A minibinder against outer membrane protein N

A phenylalanine ends the target chain, at the tip of a strand that the starting binder pairs with edge to edge. The target is outer membrane protein N from Enterobacterales, and the binder is a 64-residue miniprotein. All structures and binding changes here are computed, not measured in the lab.

Target sequence: MSTSYDFDFGLSLGAAYSNSDRTDNQVHKGTHNTRYGDRFDATAGGETAEAWTVGAKYDANNVYLAAMYAEPRNMTGYGDADAIANKTQNFEVVAQYQFDFGLRPSIAYLQSKGKDLGGVNSDNFDSQGNHHYTNKDLVKYVDIGMAYYFNKNMSTYVDYKINLLDNDDDFYKENGIATDDIVAVGLVYQF

Starting binder sequence: VRVFIRVFEVNSASSLFKTPHEAVREDAMDEVQRSKDDDDAYLFIVLYENGGKKYLEIIIVIRL

Predicted structure:
């Protein structure tokens, strides 16, 4: 379910909501007698996957700006064991400018904060064996890029992703989440 | 070097604020970030459609 509104001057606003029942396997994998639902192999105990998103974009005068915020619940996988976060708070913002000669620089910031994560690392349990929930950034980076449009059929780009996750935090090693920077180079052809 | 060849389908939930090209690029970079293998370089060859037009995108992703 989604709705949006476009203003004549180039601004667009939008919102989306989704709700779905989780399978019995998904629910039982996420629930155990501890009932935190955040263990590494059984990540979320909710019977319903739920997400909402809001955002805005401006696309006019060769300027592109966009921002969005979303809160998925019981649906976001993280780490190499595909644990499912109880909730994530996702934020994305981007700014781009299109030069008439074909160059399009870009800068963006993306973050996803995992809320009430369980996991199986030793720091997540109190002295009574109860699961101690933790909050961790799952994604955090700045993307700086540049595209060049040769014509209507062909463009190229380069992107540099500066990873802002704390590489000294053992959470990322324990869950197989990379903290390295990434460079991408691409070529796009439209038939 | 690992090579991925795929057909990408744009889903409606993410398209509210991203072009399909941006979604393809982000998906490729995210897959590299989740990979724990020894490779430093990845090649993606991706076919997708947007607005009734067909695209071929070739992406080299390098983990630093």
């Amino acid at each position: 379910m989604s709705t949006s509104y476009d203003f004549d001057f180039g601004l667009s606003l939008g919102a989306a909501y989704s709700n779905s029942d989780r399978t019995d396997n998904q629910v039982h994998k996420g629930t155990h007698n501890t009932r935190y639902g955040d263990r590494f192999d059984a990540t979320a105990g909710g019977e319903t996957a739920e997400a909402w998103t809001v955002g805005a974009k401006y696309d006019a005068n060769n300027v592109y700006l966009a921002a969005m915020y979303a809160e998925p619940r019981n649906m976001t996988g993280y780490g190499d064991a595909d644990a499912i976060a109880n909730k994530t708070q996702n934020f994305e913002v981007v700014a781009q400018y299109q030069f008439d000669f074909g160059l399009r620089p870009s800068i963006a910031y993306l973050q996803s904060k995992g809320k009430d994560l369980g996991g199986v690392n030793s720091d997540n349990f109190d002295s009574q064996g109860n699961h101690h929930y933790t909050n961790k950034d799952l994604v955090k980076y700045v993307d700086i890029g540049m595209a060049y449009y040769f014509n209507k059929n062909m463009s190229t780009y380069v992107d540099y992703k500066i990873n802002l996750l704390d590489n000294d935090d053992d959470f990322y090693k324990e869950n197989g989440i990379a903290t390295d920077d990434i460079v991408a180079v691409g070529l796009v052809y439209q038939f | 070097v690992r090579v991925f060849i795929r057909v990408f389908e744009v889903n409606s939930a993410s398209s509210l604020f991203k072009t399909p090209h941006e979604a393809v690029r982000e998906d490729a970079m995210d897959e590299v970030q989740r990979s724990k293998d020894d490779d430093d370089a990845y090649l993606f060859i991706v076919l997708y459609e947007n607005g009734g037009k067909k695209y071929l995108e070739i992406i080299i992703v390098i983990r630093l």

The binder's third strand runs along the target from Asp181 to that phenylalanine, Phe191. Its first helix lies across the target's sheet, and the loop before the helix reaches toward target Tyr64 and Met68. Each design is made from and compared with the working design, the best so far, and its edits carry forward only if it ranks higher.

Design 1 puts glutamine in place of Leu64, the binder's last residue, which touches target Tyr160, Asp181 and Val183. The predicted result is no change from the working design. Glutamine loses Tyr160 but keeps the other contacts and the backbone hydrogen bond to Asp181, so a hydrophobic side chain seems dispensable here.

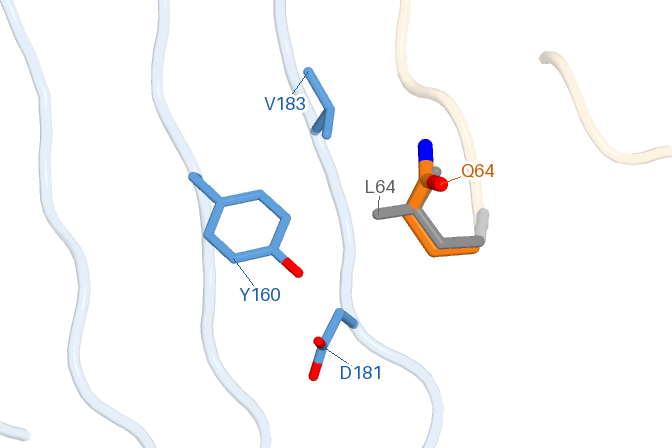
Glutamine in place of Leu64 near target Tyr160, Asp181 and Val183, with the old side chain gray, the new one orange and target residues blue. Here and below, any dashes link polar atoms that lie close in one sampled model; the description keeps to bonds found in a majority of the models.

Design 2 has leucine in place of Phe17, a loop residue that rests against target Gly14, Val54, Gly55, Ala56 and Met68. In a word, the prediction is neutral. Leucine settles against target Ala66, Ala67, Met68 and Glu92 and retains a backbone hydrogen bond to Tyr64, apparently trading one patch for a comparable one.

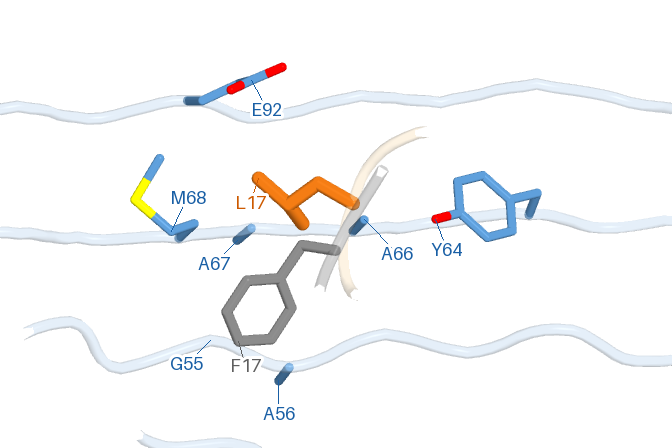
Leucine in place of Phe17, with target residues including Tyr64, Ala66, Met68 and Glu92.

Design 3 puts methionine in place of Lys54, isoleucine in place of Leu56 and valine in place of Ile58. The old backbones pair with target Phe191, Tyr189 and Leu187 respectively, and the first two residues lean on Phe191. This variant should bind as well as the working design. The pairing survives, and isoleucine adds contact with Tyr189. Backbone bonds probably matter more here than the exact side chains.

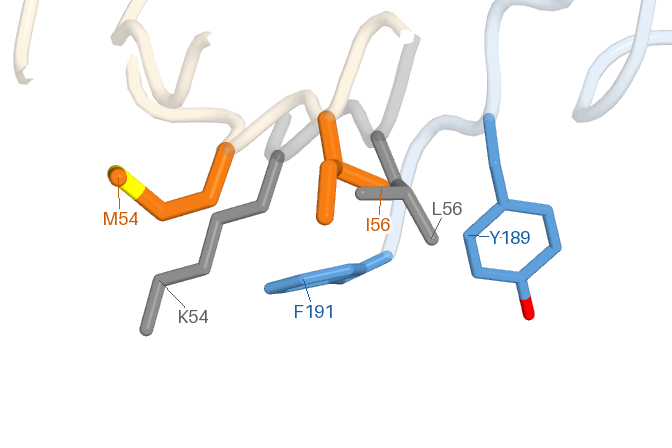
Isoleucine in place of Leu56 and methionine in place of Lys54, beside target Tyr189 and Phe191.

Design 4 combines glycine in place of Lys53, isoleucine in place of Lys54 and valine in place of Ile58. The lysines touch target Gln190 and Phe191, and Ile58 pairs with target Leu187. With these edits, the binder likely ranks alongside the working design. Glycine gives up most of the Gln190 contact, but the strand stays paired, which may explain the tolerance.

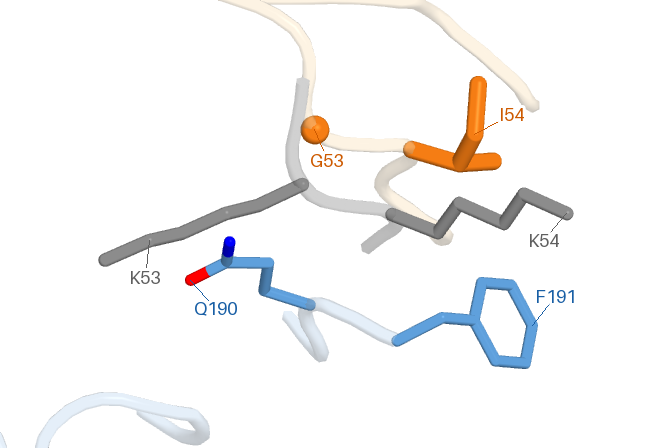
Isoleucine in place of Lys54 and glycine in place of Lys53, beside target Gln190 and Phe191.

Design 5 has phenylalanine in place of Leu16, tryptophan in place of Phe17 and serine in place of Glu57. Both old loop residues touch target Gly14, while the glutamate hydrogen-bonds to target Tyr157 and meets Val188. The modelled complex holds as before. Phenylalanine spreads onto target Ser4, Ser12, Leu13 and Lys57, tryptophan keeps Met68, and serine loses the Tyr157 bond. Gains and losses may cancel, or none may matter much.

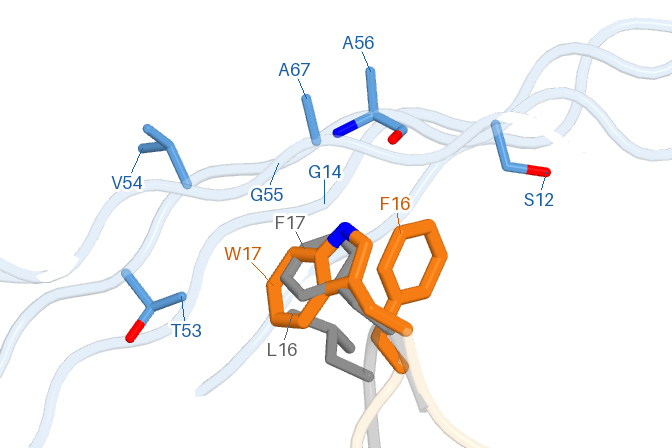
Tryptophan in place of Phe17 and phenylalanine in place of Leu16, near target Ser12, Gly14 and Thr53 through Ala56.

Design 6 puts leucine in place of Ile62, which pairs with target Val183. The computed outcome is no change. The backbone bond persists, and it seems indifferent to where the side chain branches.

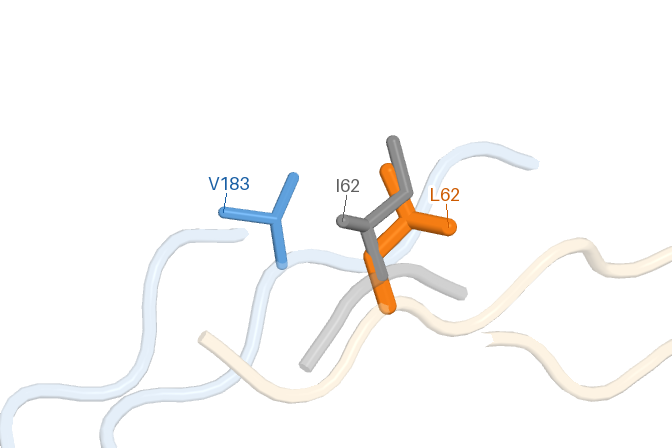
Leucine in place of Ile62, beside target Val183.

Design 7 has phenylalanine in place of Leu16, methionine in place of Phe17 and glycine in place of Val61. The old loop residues sit by target Gly14, and the valine only grazes target Ile182 through Ala184. Summed up, the prediction is neutral. Phenylalanine covers target Gly55 through Lys57, while methionine takes the patch leucine found in design 2. The loop appears to accommodate various hydrophobic side chains without benefiting.

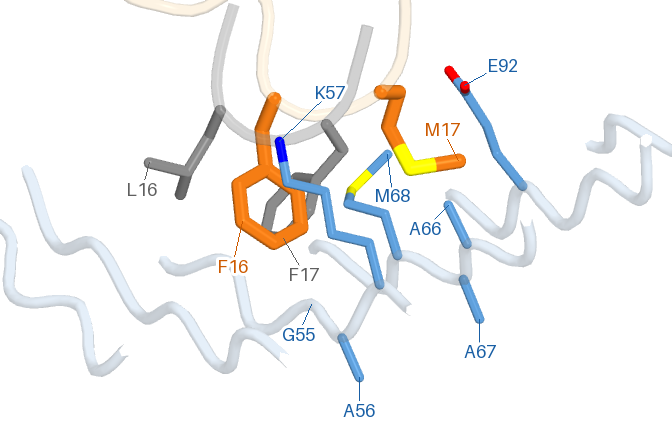
Methionine in place of Phe17 and phenylalanine in place of Leu16, near target Gly55 through Lys57, Ala66 through Met68, and Glu92.

Design 8 puts glutamine in place of Glu57, leucine in place of Ile60 and glutamine in place of Leu64. On the target, the glutamate bonds to Tyr157, the isoleucine pairs with Val185, and the leucine touches Tyr160, Asp181 and Val183. This variant is expected to bind more tightly than the working design, and all three edits carry forward. The hydrogen bonds remain, the Tyr160 contact goes, and binder His21 gains contact with target Val188. Removing a negative charge beside the sheet might help, but the contacts do not settle the cause. The edit at 64 is neutral alone, and neither of the others is isolated.

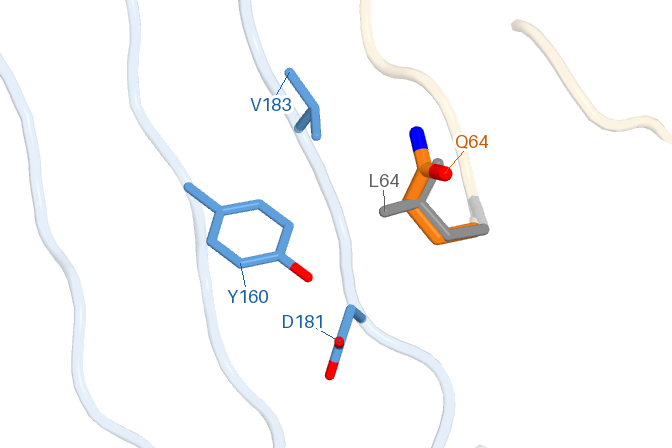
Glutamine in place of Leu64, beside target Tyr160, Asp181 and Val183.

Design 9 has tyrosine in place of Leu47, which reaches target Phe191 from the binder's second strand. With tyrosine, the binder likely ranks level with the working design. The new ring meets the same phenylalanine and apparently offers nothing beyond what leucine does.

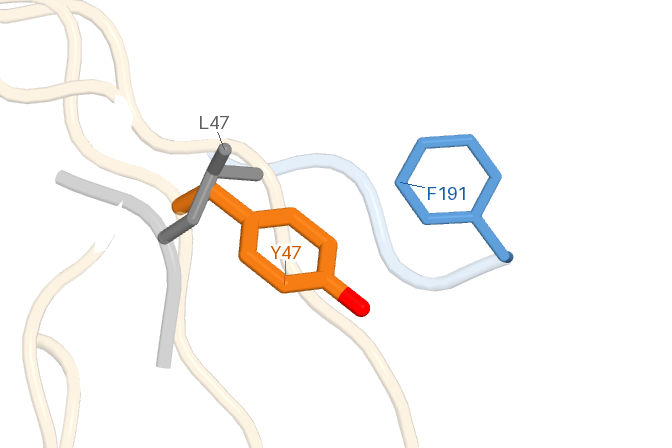
Tyrosine in place of Leu47, beside target Phe191.

Design 10 puts aspartate in place of Glu31, a helix residue with no lasting target contact. The complex is predicted to hold as before. Aspartate makes no lasting contact either, so shortening the side chain while keeping its charge probably disturbs little.

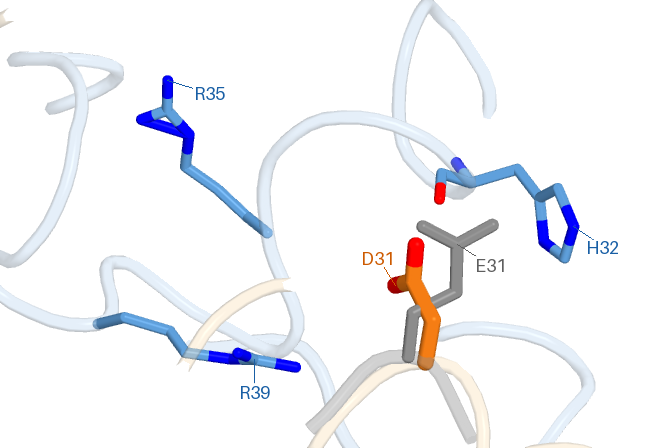
Aspartate in place of Glu31, with target His32, Arg35 and Arg39.

Design 11 has leucine in place of His21, leucine in place of Lys54 and tyrosine in place of Ile59. On the target, the histidine touches Val188, the lysine meets Phe191, and the isoleucine skims Tyr157 and Ala184 through Gly186. The predicted result is a regression. Binder Leu21 and Tyr59 both press on target Tyr157, and binder Met29 leaves target Ala184 and picks up Tyr141. Crowding around Tyr157 may displace the helix, though no single edit can be blamed.

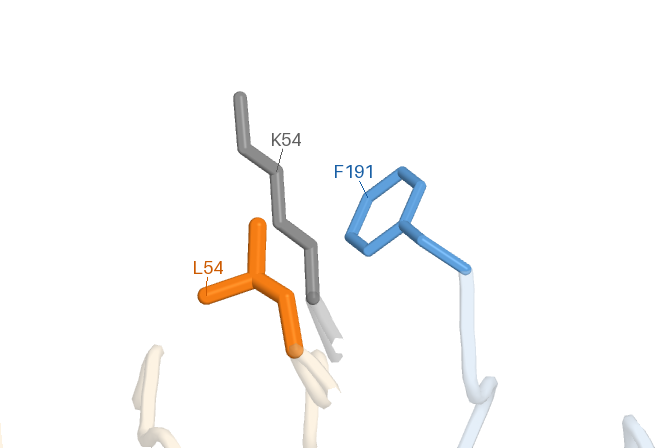
Leucine in place of Lys54, beside target Phe191.

Design 12 puts lysine in place of Arg25, glutamine in place of Glu26 and glutamate in place of Asp30. The arginine and aspartate form salt bridges with target Asp159 and Lys161, while Glu26 sits near the like-charged target Glu92. In a word, the computed effect is neutral. Lysine keeps the Asp159 bridge, the like-charge pairing disappears, and the Lys161 bridge is lost. Relief of repulsion may offset that loss.

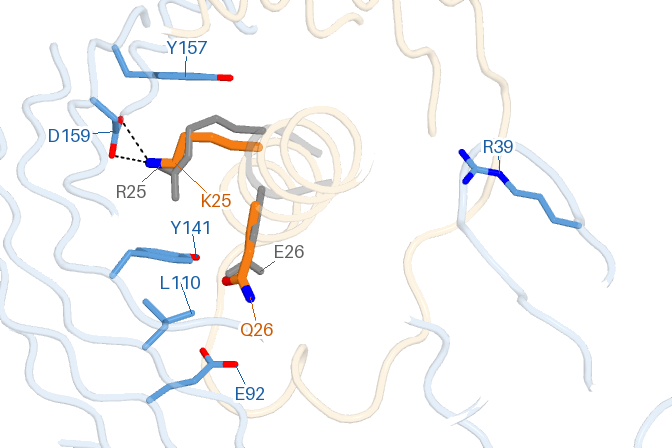
Lysine in place of Arg25 and glutamine in place of Glu26, with target residues including Glu92, Tyr157 and Asp159.

Design 13 has alanine in place of Glu26, methionine in place of Arg34 and lysine in place of Tyr48. On the target, the glutamate lies near Glu92, the arginine brushes Gly77, Gly79 and Gly176, and the tyrosine just reaches Val188. This variant is expected to bind less tightly than the working design. Methionine meets target Ile177, and the other new residues make no lasting contact. These contacts do not explain the decline.

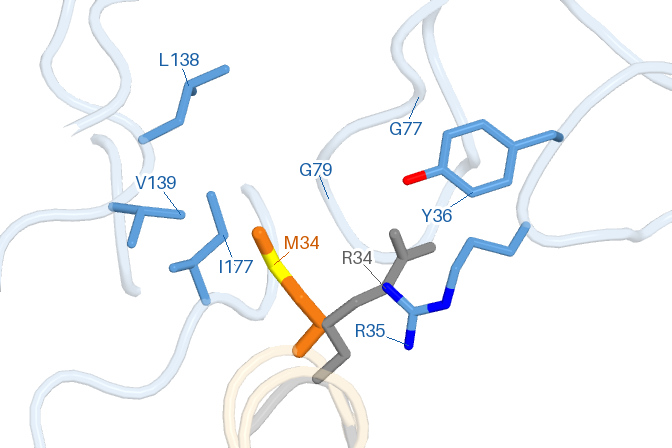
Methionine in place of Arg34, with target residues including Gly77, Gly79 and Ile177.

Design 14 puts lysine in place of Phe17, which now lies against target Gly55, Ala56 and Met68, its backbone bonded to Tyr64. With lysine, the binder is predicted to rank above the working design, and the edit carries forward. The pose shifts, with lysine lying along target Val94 and forming a salt bridge with Asp143. Binder Leu16 takes over the Tyr64 bond and meets target Ala66 and Ala67, while binder Lys18 loses its bridge to target Glu92. Lysine probably suits this spot because its hydrocarbon stem can cover valine while its charged tip reaches an acid, a pairing unavailable to the hydrophobic residues tried here.

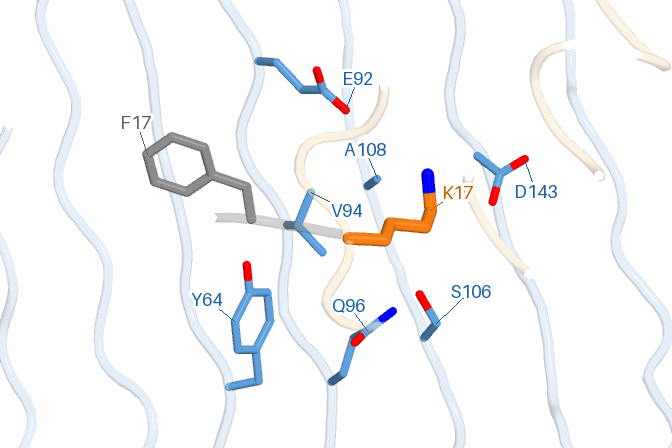
Lysine in place of Phe17, with the old binder laid onto the new pose near target Tyr64, Glu92, Val94 and Asp143.

Design 15 has phenylalanine in place of Lys17, glutamate in place of Lys54 and isoleucine in place of Leu56. The loop lysine engages target Val94 and Asp143, and both strand residues touch target Phe191. Owing to these edits, the modelled complex weakens. Phenylalanine returns to target Gly55 and Met68, the Asp143 bridge disappears, and binder Leu16 loses target Ala66 through Met68. The strand stays paired. Given design 14, the reversal at 17 is the likeliest cause, although the new glutamate may contribute.

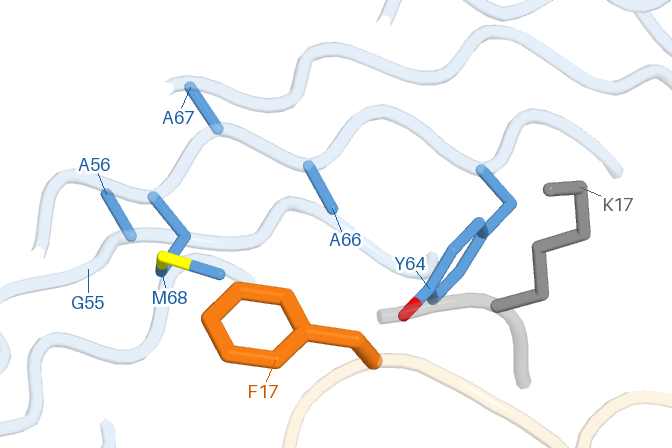
Phenylalanine in place of Lys17, with the old binder laid onto the new pose near target Gly55, Tyr64, Ala66 and Met68.

Design 16 puts arginine in place of Asp27, a helix residue without a persistent target contact. The prediction is no change from the working design. Arginine finds no partner either, which may be why the charge reversal is tolerated, even though binder Lys36 loses a salt bridge to target Asp80 and binder Arg63 loses contact with target Ile182.

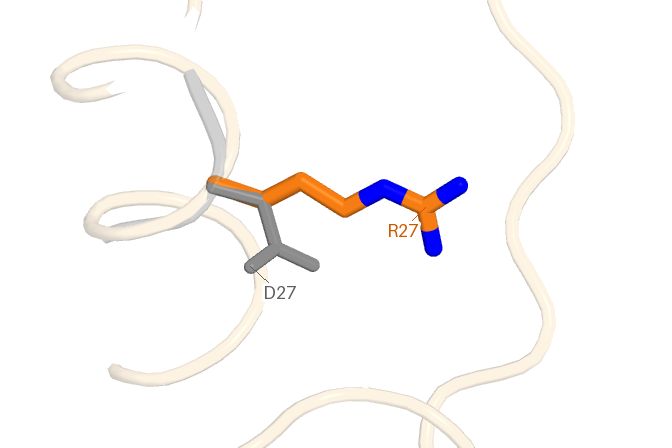
Arginine in place of Asp27, with no target residue close enough to draw.

The best design overall is design 14, with lysine in place of Phe17, glutamine in place of Glu57, leucine in place of Ile60 and glutamine in place of Leu64. It is predicted to be a far better binder than the start, and its interface is modelled with confidence.

Final binder sequence: VRVFIRVFEVNSASSLKKTPHEAVREDAMDEVQRSKDDDDAYLFIVLYENGGKKYLQIILVIRQ

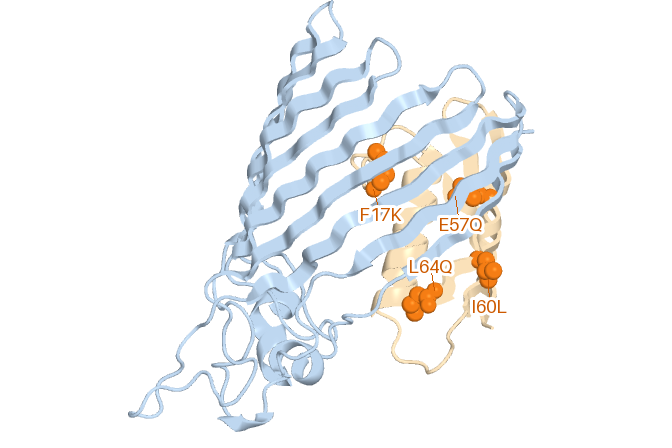
The whole final complex, with the target pale blue, the binder pale orange and the side chains that differ from the start as orange spheres.

The predictions favor a binder that extends the target's sheet, with binder positions 54, 56, 58, 60, 62 and 64 making backbone bonds from target Phe191 back to Asp181. Aliphatic side chains suit the middle of this run, and its ends accept polar ones. Between the paired positions, the best design has an uncharged glutamine at 57 bonded to target Tyr157, though its separate contribution is unknown.

On the helix, the favored arrangement has a positive residue at binder position 25 facing target Asp159, and methionine at 29 against target Ile182 and Ala184. In the loop, the clearest preference is lysine at binder position 17, reaching across target Val94 to Asp143. Beside it, binder Leu16 covers target Ala66 through Met68, and binder Lys18 bridges to target Asp59.

Extra aromatic bulk in the loop or beside target Phe191 brings no predicted gain. The predictions argue against giving up binder Lys17, against combining leucine at 21 with tyrosine at 59, and against changing binder Glu26, Arg34 and Tyr48 together as in design 13, although the last two cautions rest only on grouped edits.